What a Minibinder Needs to Fit a Kazal-like Domain-Containing Protein

A tyrosine on one of the target's strands marks this binding site, flanked by nonpolar side chains and several acidic ones. The target is a Kazal-like domain-containing protein from a Flavobacteriaceae bacterium, and a 66-residue minibinder meets it with two helices. Nothing here is measured in a lab: every structure is predicted, and every effect is judged from the modelled interface.

Target sequence: MKKIILLFLFISFIFSCSNTDDVSKTPEIKGQYILQNVSCFCNLDNYDFTKNQLWFFPEQDLLVSKGDINDGIFISKPNEPSKFLIYDGVLTLNDNEREYTIEAKQNEIILSYIDNPNIADDEITYVFKKGNAEIECINPKAISIDTMCTKEYDPVCGCDGYTYSNPCVAKNYGVSSYKMGECSN

Starting binder: NPRYEMLRQRLKNAIKRYFELLFELHANPGGPRAAAIRRELMELKIQISILRTILKIMKRQMAAQQ

In silico complex, binder last:
Amino acid sequence: MKKIILLFLFISFIFSCSNTDDVSKTPEIKGQYILQNVSCFCNLDNYDFTKNQLWFFPEQDLLVSKGDINDGIFISKPNEPSKFLIYDGVLTLNDNEREYTIEAKQNEIILSYIDNPNIADDEITYVFKKGNAEIECINPKAISIDTMCTKEYDPVCGCDGYTYSNPCVAKNYGVSSYKMGECSN
Amino acid sequence: NPRYEMLRQRLKNAIKRYFELLFELHANPGGPRAAAIRRELMELKIQISILRTILKIMKRQMAAQQ
Repeated sequence: MKKIILLFLFISFIFSCSNTDDVSKTPEIKGQYILQNVSCFCNLDNYDFTKNQLWFFPEQDLLVSKGDINDGIFISKPNEPSKFLIYDGVLTLNDNEREYTIEAKQNEIILSYIDNPNIADDEITYVFKKGNAEIECINPKAISIDTMCTKEYDPVCGCDGYTYSNPCVAKNYGVSSYKMGECSN
Repeated sequence: NPRYEMLRQRLKNAIKRYFELLFELHANPGGPRAAAIRRELMELKIQISILRTILKIMKRQMAAQQ
């Protein structure tokens, strides 16, 4: 048992020194990711990126974005599930002509938008940190942005860390559980 | 560059076909076409990767000629 573990560690060390030609295998990207930073040729001073989230549901091949960042910076329409493909280090979204390189680390993903091939200076890099919410907090199949809700302000704090104006709105945004009242800062 | 645009359109079509088949698979994951769809999805992934590589090389060559 102990000798097998030592041999396994030694083999891993040797492979790590040889080359880096296996870029097709990435860590599983699943659940909540919270935006930490955006690097761009743009003016985003004093913006709180952490209000923006990306949720991956690989068993359903669905991605959901949440937040209110400018369309030119965020990946997909908020609260509209998109089908996605991650292959060979590239994230591709259904009906989106943009492609992103994607690098997964232990608790972090890095997306880099590579823009129009005729314009070299529009690259945007996004850094997300793995969130603590359970993946079941958001049910992407329950999202129904066209369903009417009352305008009553009866706030709830979703399991995703967002304050919704009332329980109907939270449920329409796919939130499976919430507490009454606004989220704490 | 008309060849670049033709390959870009092939890439777009391959991506569109990928998501069409993915939708069909998720609508009936245990159906009689599921195995064939999964095989075609894998073939499309490879085709997409090859097209991206070719387009990347052509983009670099066009930039070097400017």

On binder helix 1, F19 lies against target K83, F84, L85, T92, L93 and N94, with I15, Y18 and L22 making contacts nearby. On binder helix 2, K45 and S49 meet target Y87, and R52 pairs with target E99. All edits are to the binder. Each variant is compared with the reference, the best design so far, which is initially the starting binder.

1. Q: What happens with F23L/K45R, one edit on each helix?

A: Predicted affinity falls sharply. L23 rests against target K83, which F23 only grazed, while R45 keeps lysine's contact with target Y87 but loses L85. That lost contact may matter, though the two edits cannot be separated.

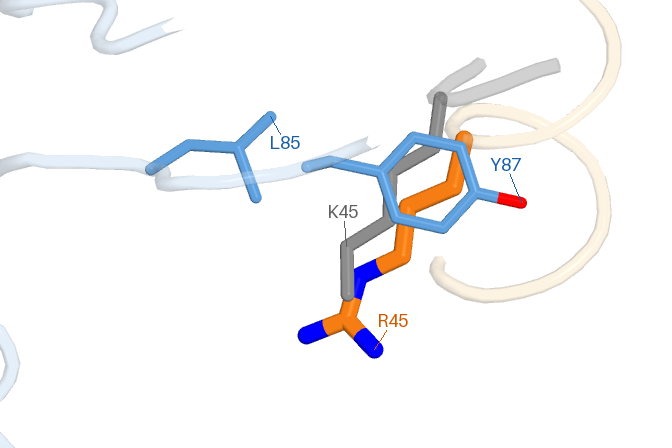
K45R is shown beside target L85 and Y87, with the old side chain gray, the new one orange and target residues blue. Each close-up shows one of several predicted models, with close polar atoms joined by dashes; the discussion ignores those that don't recur across predictions.

2. Q: How does K12S/F19L, on helix 1, compare with the reference?

A: It is strongly disfavored by the calculation, and no reliable binding position emerges. Serine cannot reproduce K12's salt bridge to target E97, and leucine offers less surface than the F19 ring that spans target L85, T92 and their neighbors. Either loss could contribute.

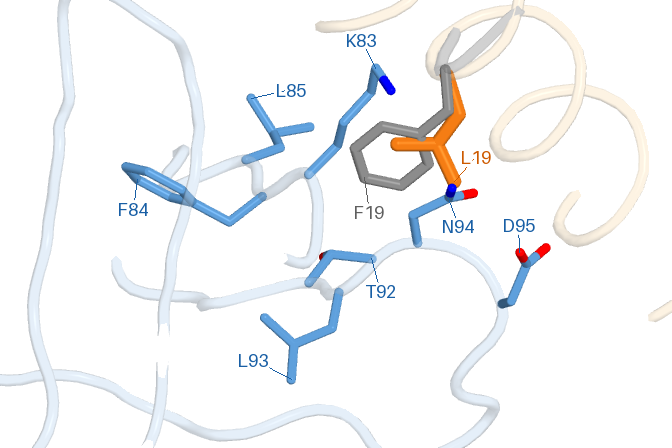
F19L is laid onto the earlier pose, amid target K83, F84, L85 and T92 through D95.

3. Q: What is the effect of Y18I/K59H?

A: The pair is predicted to be highly deleterious. In the reference, Y18 leans on target L85 and K59 reaches target P117. Both replacements are shorter and might fall short of these partners, but the variant's placement is too uncertain to tell.

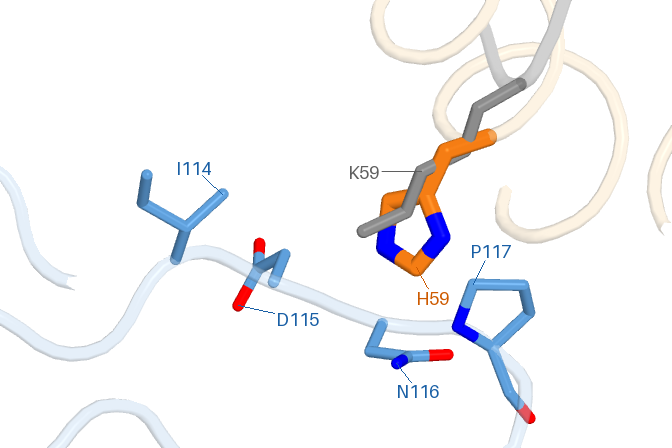
K59H appears with target I114, D115, N116 and P117.

4. Q: How does F19M/I48D fare?

A: It underperforms badly in silico, with no dependable docking. Methionine exchanges F19's flat ring for a flexible chain. On helix 2, I48 only brushes target L85, but aspartate would put a charge beside that nonpolar residue, which offers a second possible cause.

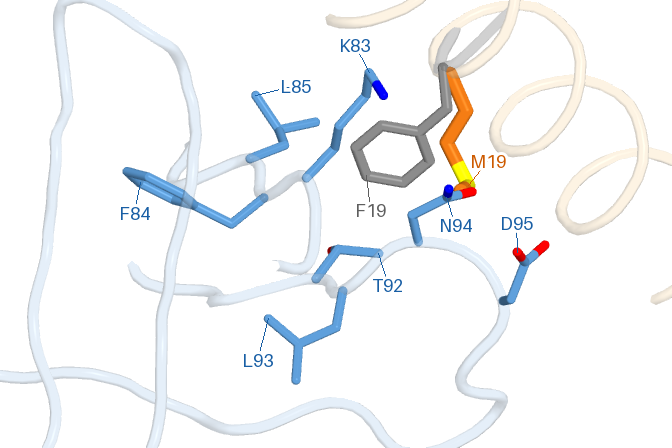
F19M is overlaid on the earlier pose with target K83, F84, L85 and T92 through D95.

5. Q: What follows from L22K/R52K?

A: Predicted affinity falls steeply, and the model cannot settle on a placement. L22 sits against target D61 and K83, where lysine would meet both an opposite and a like charge. R52 touches target V90, hydrogen-bonds to T92 and pairs with E99. Lysine keeps the charge but may not bridge these partners as arginine's broad tip does.

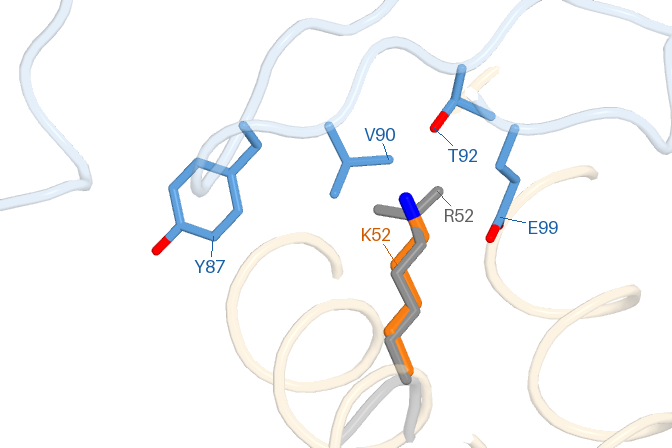
R52K is set onto the earlier pose near target Y87, V90, T92 and E99.

6. Q: Where does I15V/R52H stand?

A: The calculation disfavors it by a wide margin and leaves its position unresolved. Valine removes a carbon from the side chain resting on target T92. Histidine, shorter than arginine and mostly neutral, is unlikely to sustain the salt bridge with target E99.

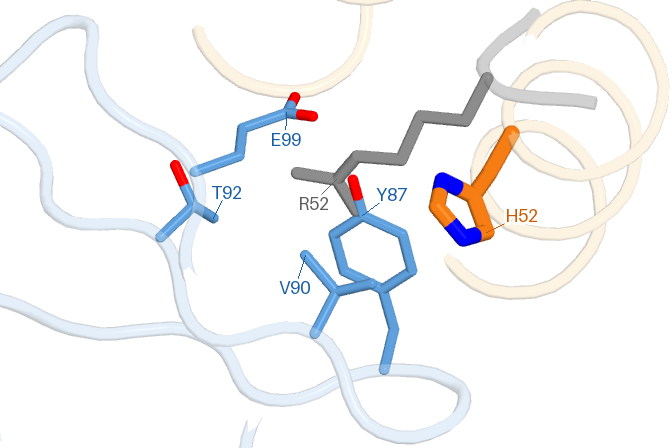
R52H is drawn with target Y87, V90, T92 and E99.

7. Q: What does I15G/F19L do, with its edits one helical turn apart?

A: Predicted affinity falls a long way, and the docking becomes unreliable. Both original side chains cover target T92, so shrinking them together probably strips nonpolar surface from one patch. Glycine can also destabilize a helix.

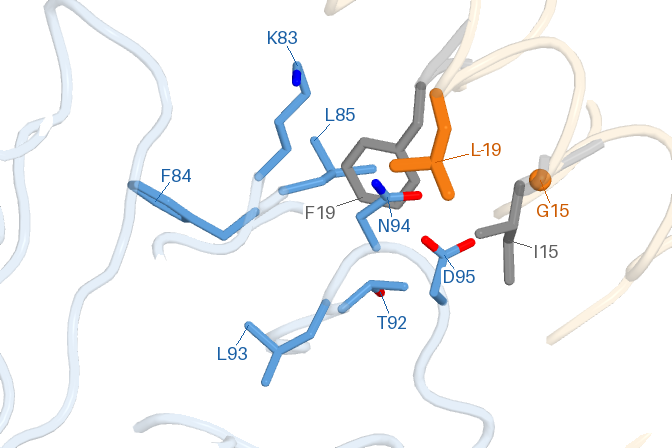
F19L and I15G are placed on the earlier pose beside target K83, F84, L85 and T92 through D95.

8. Q: How is L22F/K45R judged?

A: It is predicted to be strongly deleterious, and its contacts cannot be read with confidence. Phenylalanine may crowd the space that leucine occupies by target D61 and K83. K45R, at target L85 and Y87, recurs from variant 1, again with a partner edit that obscures its role.

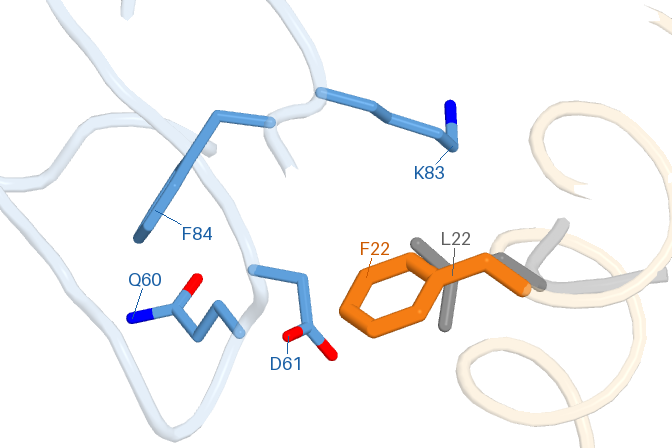
L22F is superimposed on the earlier pose with target Q60, D61, K83 and F84.

9. Q: What comes of I15T/Y18F?

A: This variant greatly underperforms in silico and has no trustworthy placement. Threonine makes the contact with target T92 smaller and more polar, while phenylalanine keeps the ring that meets target L85 but drops its hydroxyl. Even modest chemical changes appear costly in this combination.

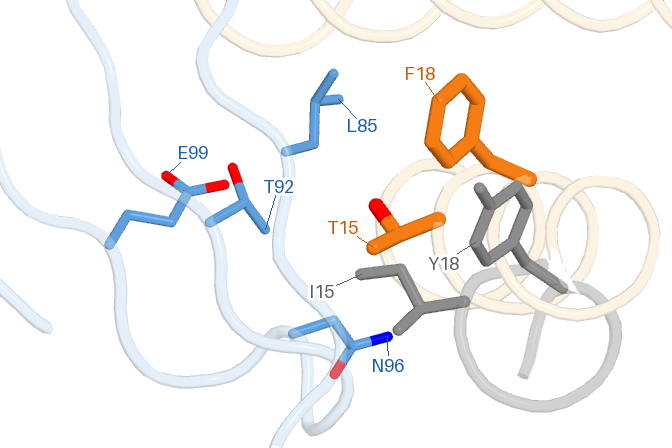
I15T and Y18F are shown with target L85, T92, N96 and E99.

10. Q: What is the outcome of L11H/K16R, on helix 1?

A: Predicted affinity rises, and this variant becomes the reference. L11 only skimmed target E99, whereas H11 hydrogen-bonds to it. K16 had no stable partner, whereas R16 lies against target E97 and forms a salt bridge. Elsewhere, binder I15 gains contact with target E97 and binder K59 pairs with target D115, while binder R52 loses its hydrogen bond to target T92. Supplying partners for the two glutamates plausibly explains the gain, though neither edit is tested alone.

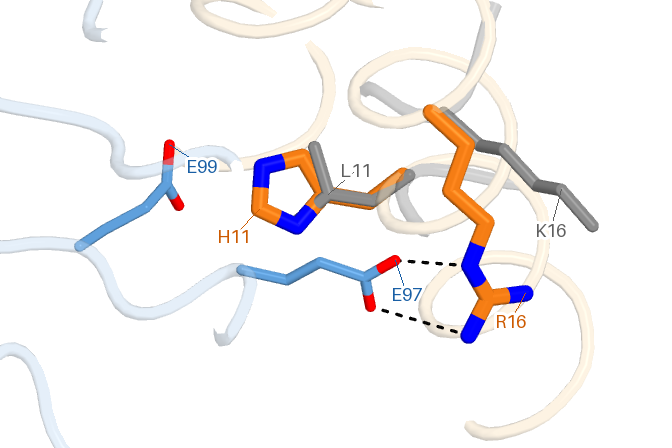
K16R and L11H face target E97 and E99, with the old binder laid onto the new pose.

11. Q: What does L44I/I46V, on helix 2, change?

A: It is predicted to be neutral, so the reference stays. Position 44 has no lasting target contact with either residue, and V46 grazes target Y87 just as I46 does. These conservative swaps seem too peripheral to matter.

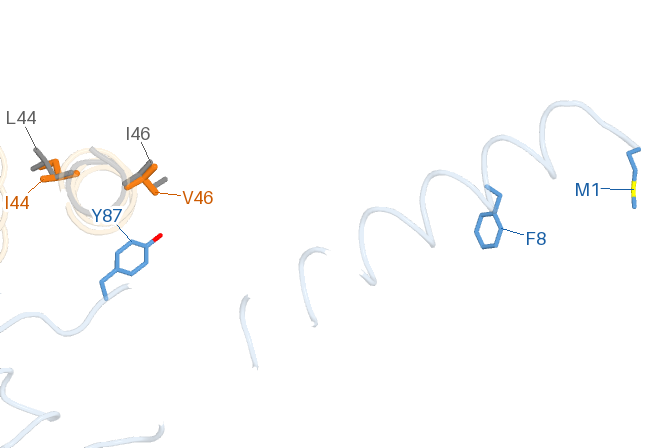
I46V and L44I are drawn with target M1, F8 and Y87.

12. Q: How does F23S/I54M perform?

A: It outperforms the reference in silico and replaces it. F23 had no persistent contact in that design, and S23 only lightly touches target K83. Position 54 has no steady partner before or after, and binder H26 loses a hydrogen bond to target K83. The contacts do not explain the gain.

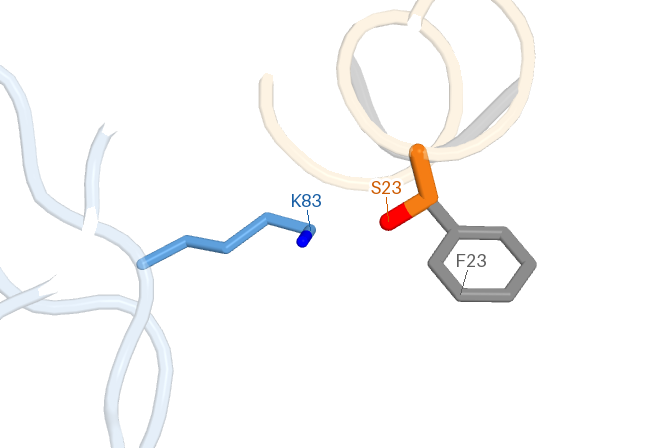
F23S is shown next to target K83.

13. Q: What results from R16H/R52F?

A: Predicted affinity falls, and the pair is not kept. H16 loses arginine's hold on target E97. F52 lies against target Y87, D88 and V90 but cannot form the salt bridge to E99. The binder shifts: its H11, I15 and I48 gain contacts with target Y87, while H11 leaves target E99, I15 leaves target T92 and K45 leaves Y87. The new contacts around the tyrosine apparently do not make up for those lost.

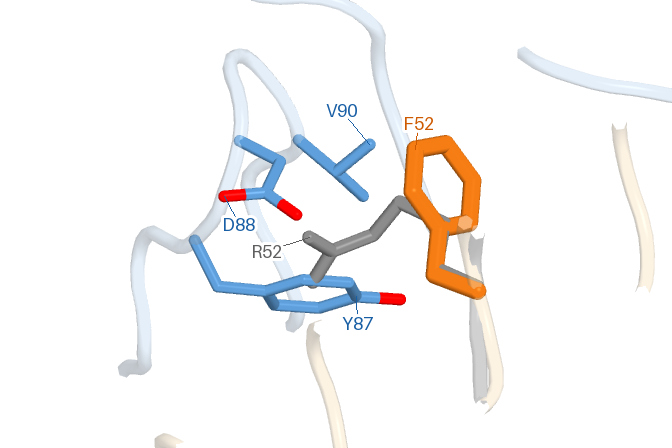
R52F appears with target Y87, D88 and V90, with the old binder laid onto the new pose.

14. Q: How does the calculation treat H26D/I46E?

A: The pair is predicted to be neutral and is not carried forward. H26 hydrogen-bonds to target D61, whereas D26 brings a like charge close to it but forms a salt bridge with target K83. E46 turns a glancing contact with target Y87 into a hydrogen bond. Gains and penalties may cancel.

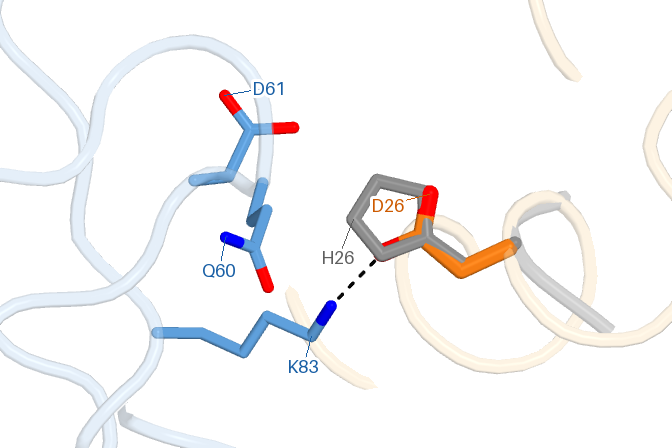
H26D is shown among target Q60, D61 and K83.

15. Q: What happens with F19A/K59R?

A: It is heavily disfavored by the calculation, and the binder's placement becomes uncertain. Alanine removes the ring covering the target patch around L85 and T92. K59 only brushes target D115, N116 and I119, and arginine preserves its charge, so F19A is the likelier cause.

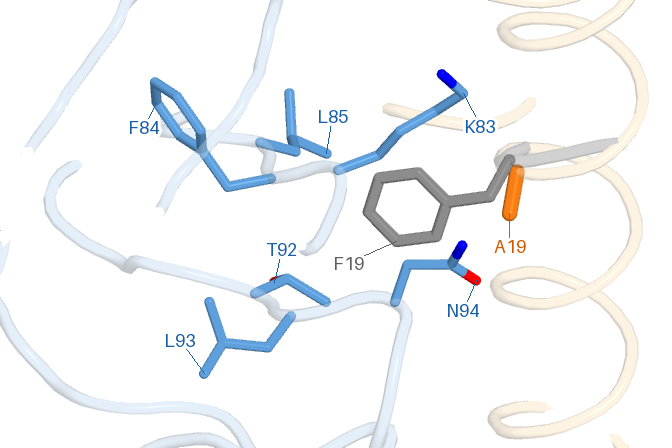
F19A is laid onto the earlier pose with target K83, F84, L85, T92, L93 and N94.

16. Q: What is the effect of I15S/K45R?

A: Predicted affinity falls sharply. S15 loses isoleucine's contact with target T92, and binder R16 no longer rests against target E97. R45 retains both target L85 and Y87 here, which points toward I15S without clearing K45R.

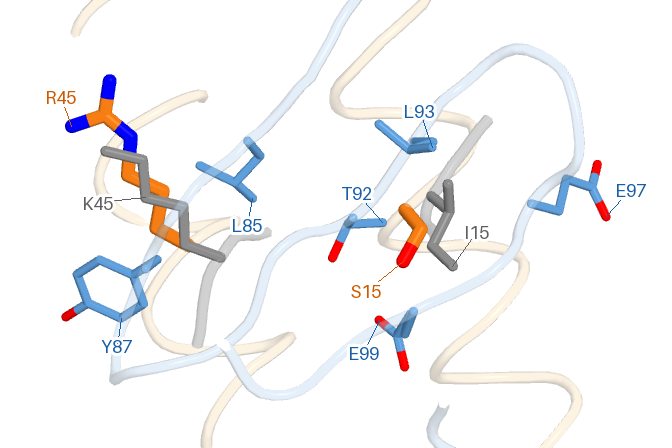
K45R and I15S are drawn with target L85, Y87, T92, L93, E97 and E99.

The best design overall is variant 12, carrying L11H/K16R/F23S/I54M. Its modelled interface is confident, and it far outperforms the starting binder in silico.

Final binder: NPRYEMLRQRHKNAIRRYFELLSELHANPGGPRAAAIRRELMELKIQISILRTMLKIMKRQMAAQQ

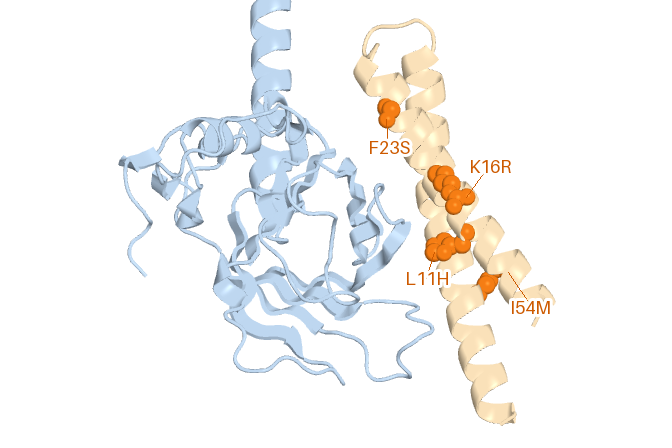
The final complex has the target in pale blue and the binder in pale orange, with side chains that differ from the start as orange spheres.

The predictions favor a binder that covers the target's strands with nonpolar side chains and supplies partners for the nearby acids. At the center, they favor the F19 ring over the patch around target L85 and T92, supported by I15 on T92, Y18 on L85 and L22 by D61 and K83. For the target glutamates, they favor a hydrogen-bonding histidine at binder position 11 and arginine at 52, both facing E99, and arginine at 16 facing E97. Binder K45 and S49 hold the region around target Y87, and binder H26 meets target D61. Binder positions 26, 44 and 46 appear to allow some variation, and the favored design has serine at 23 and methionine at 54 for reasons that remain unclear.

The predictions argue against shrinking binder I15 or F19, replacing Y18, L22 or R52, or exchanging K45 for arginine. Every edit comes paired with another, so these warnings are firmest where several variants agree, as at positions 15, 19 and 52.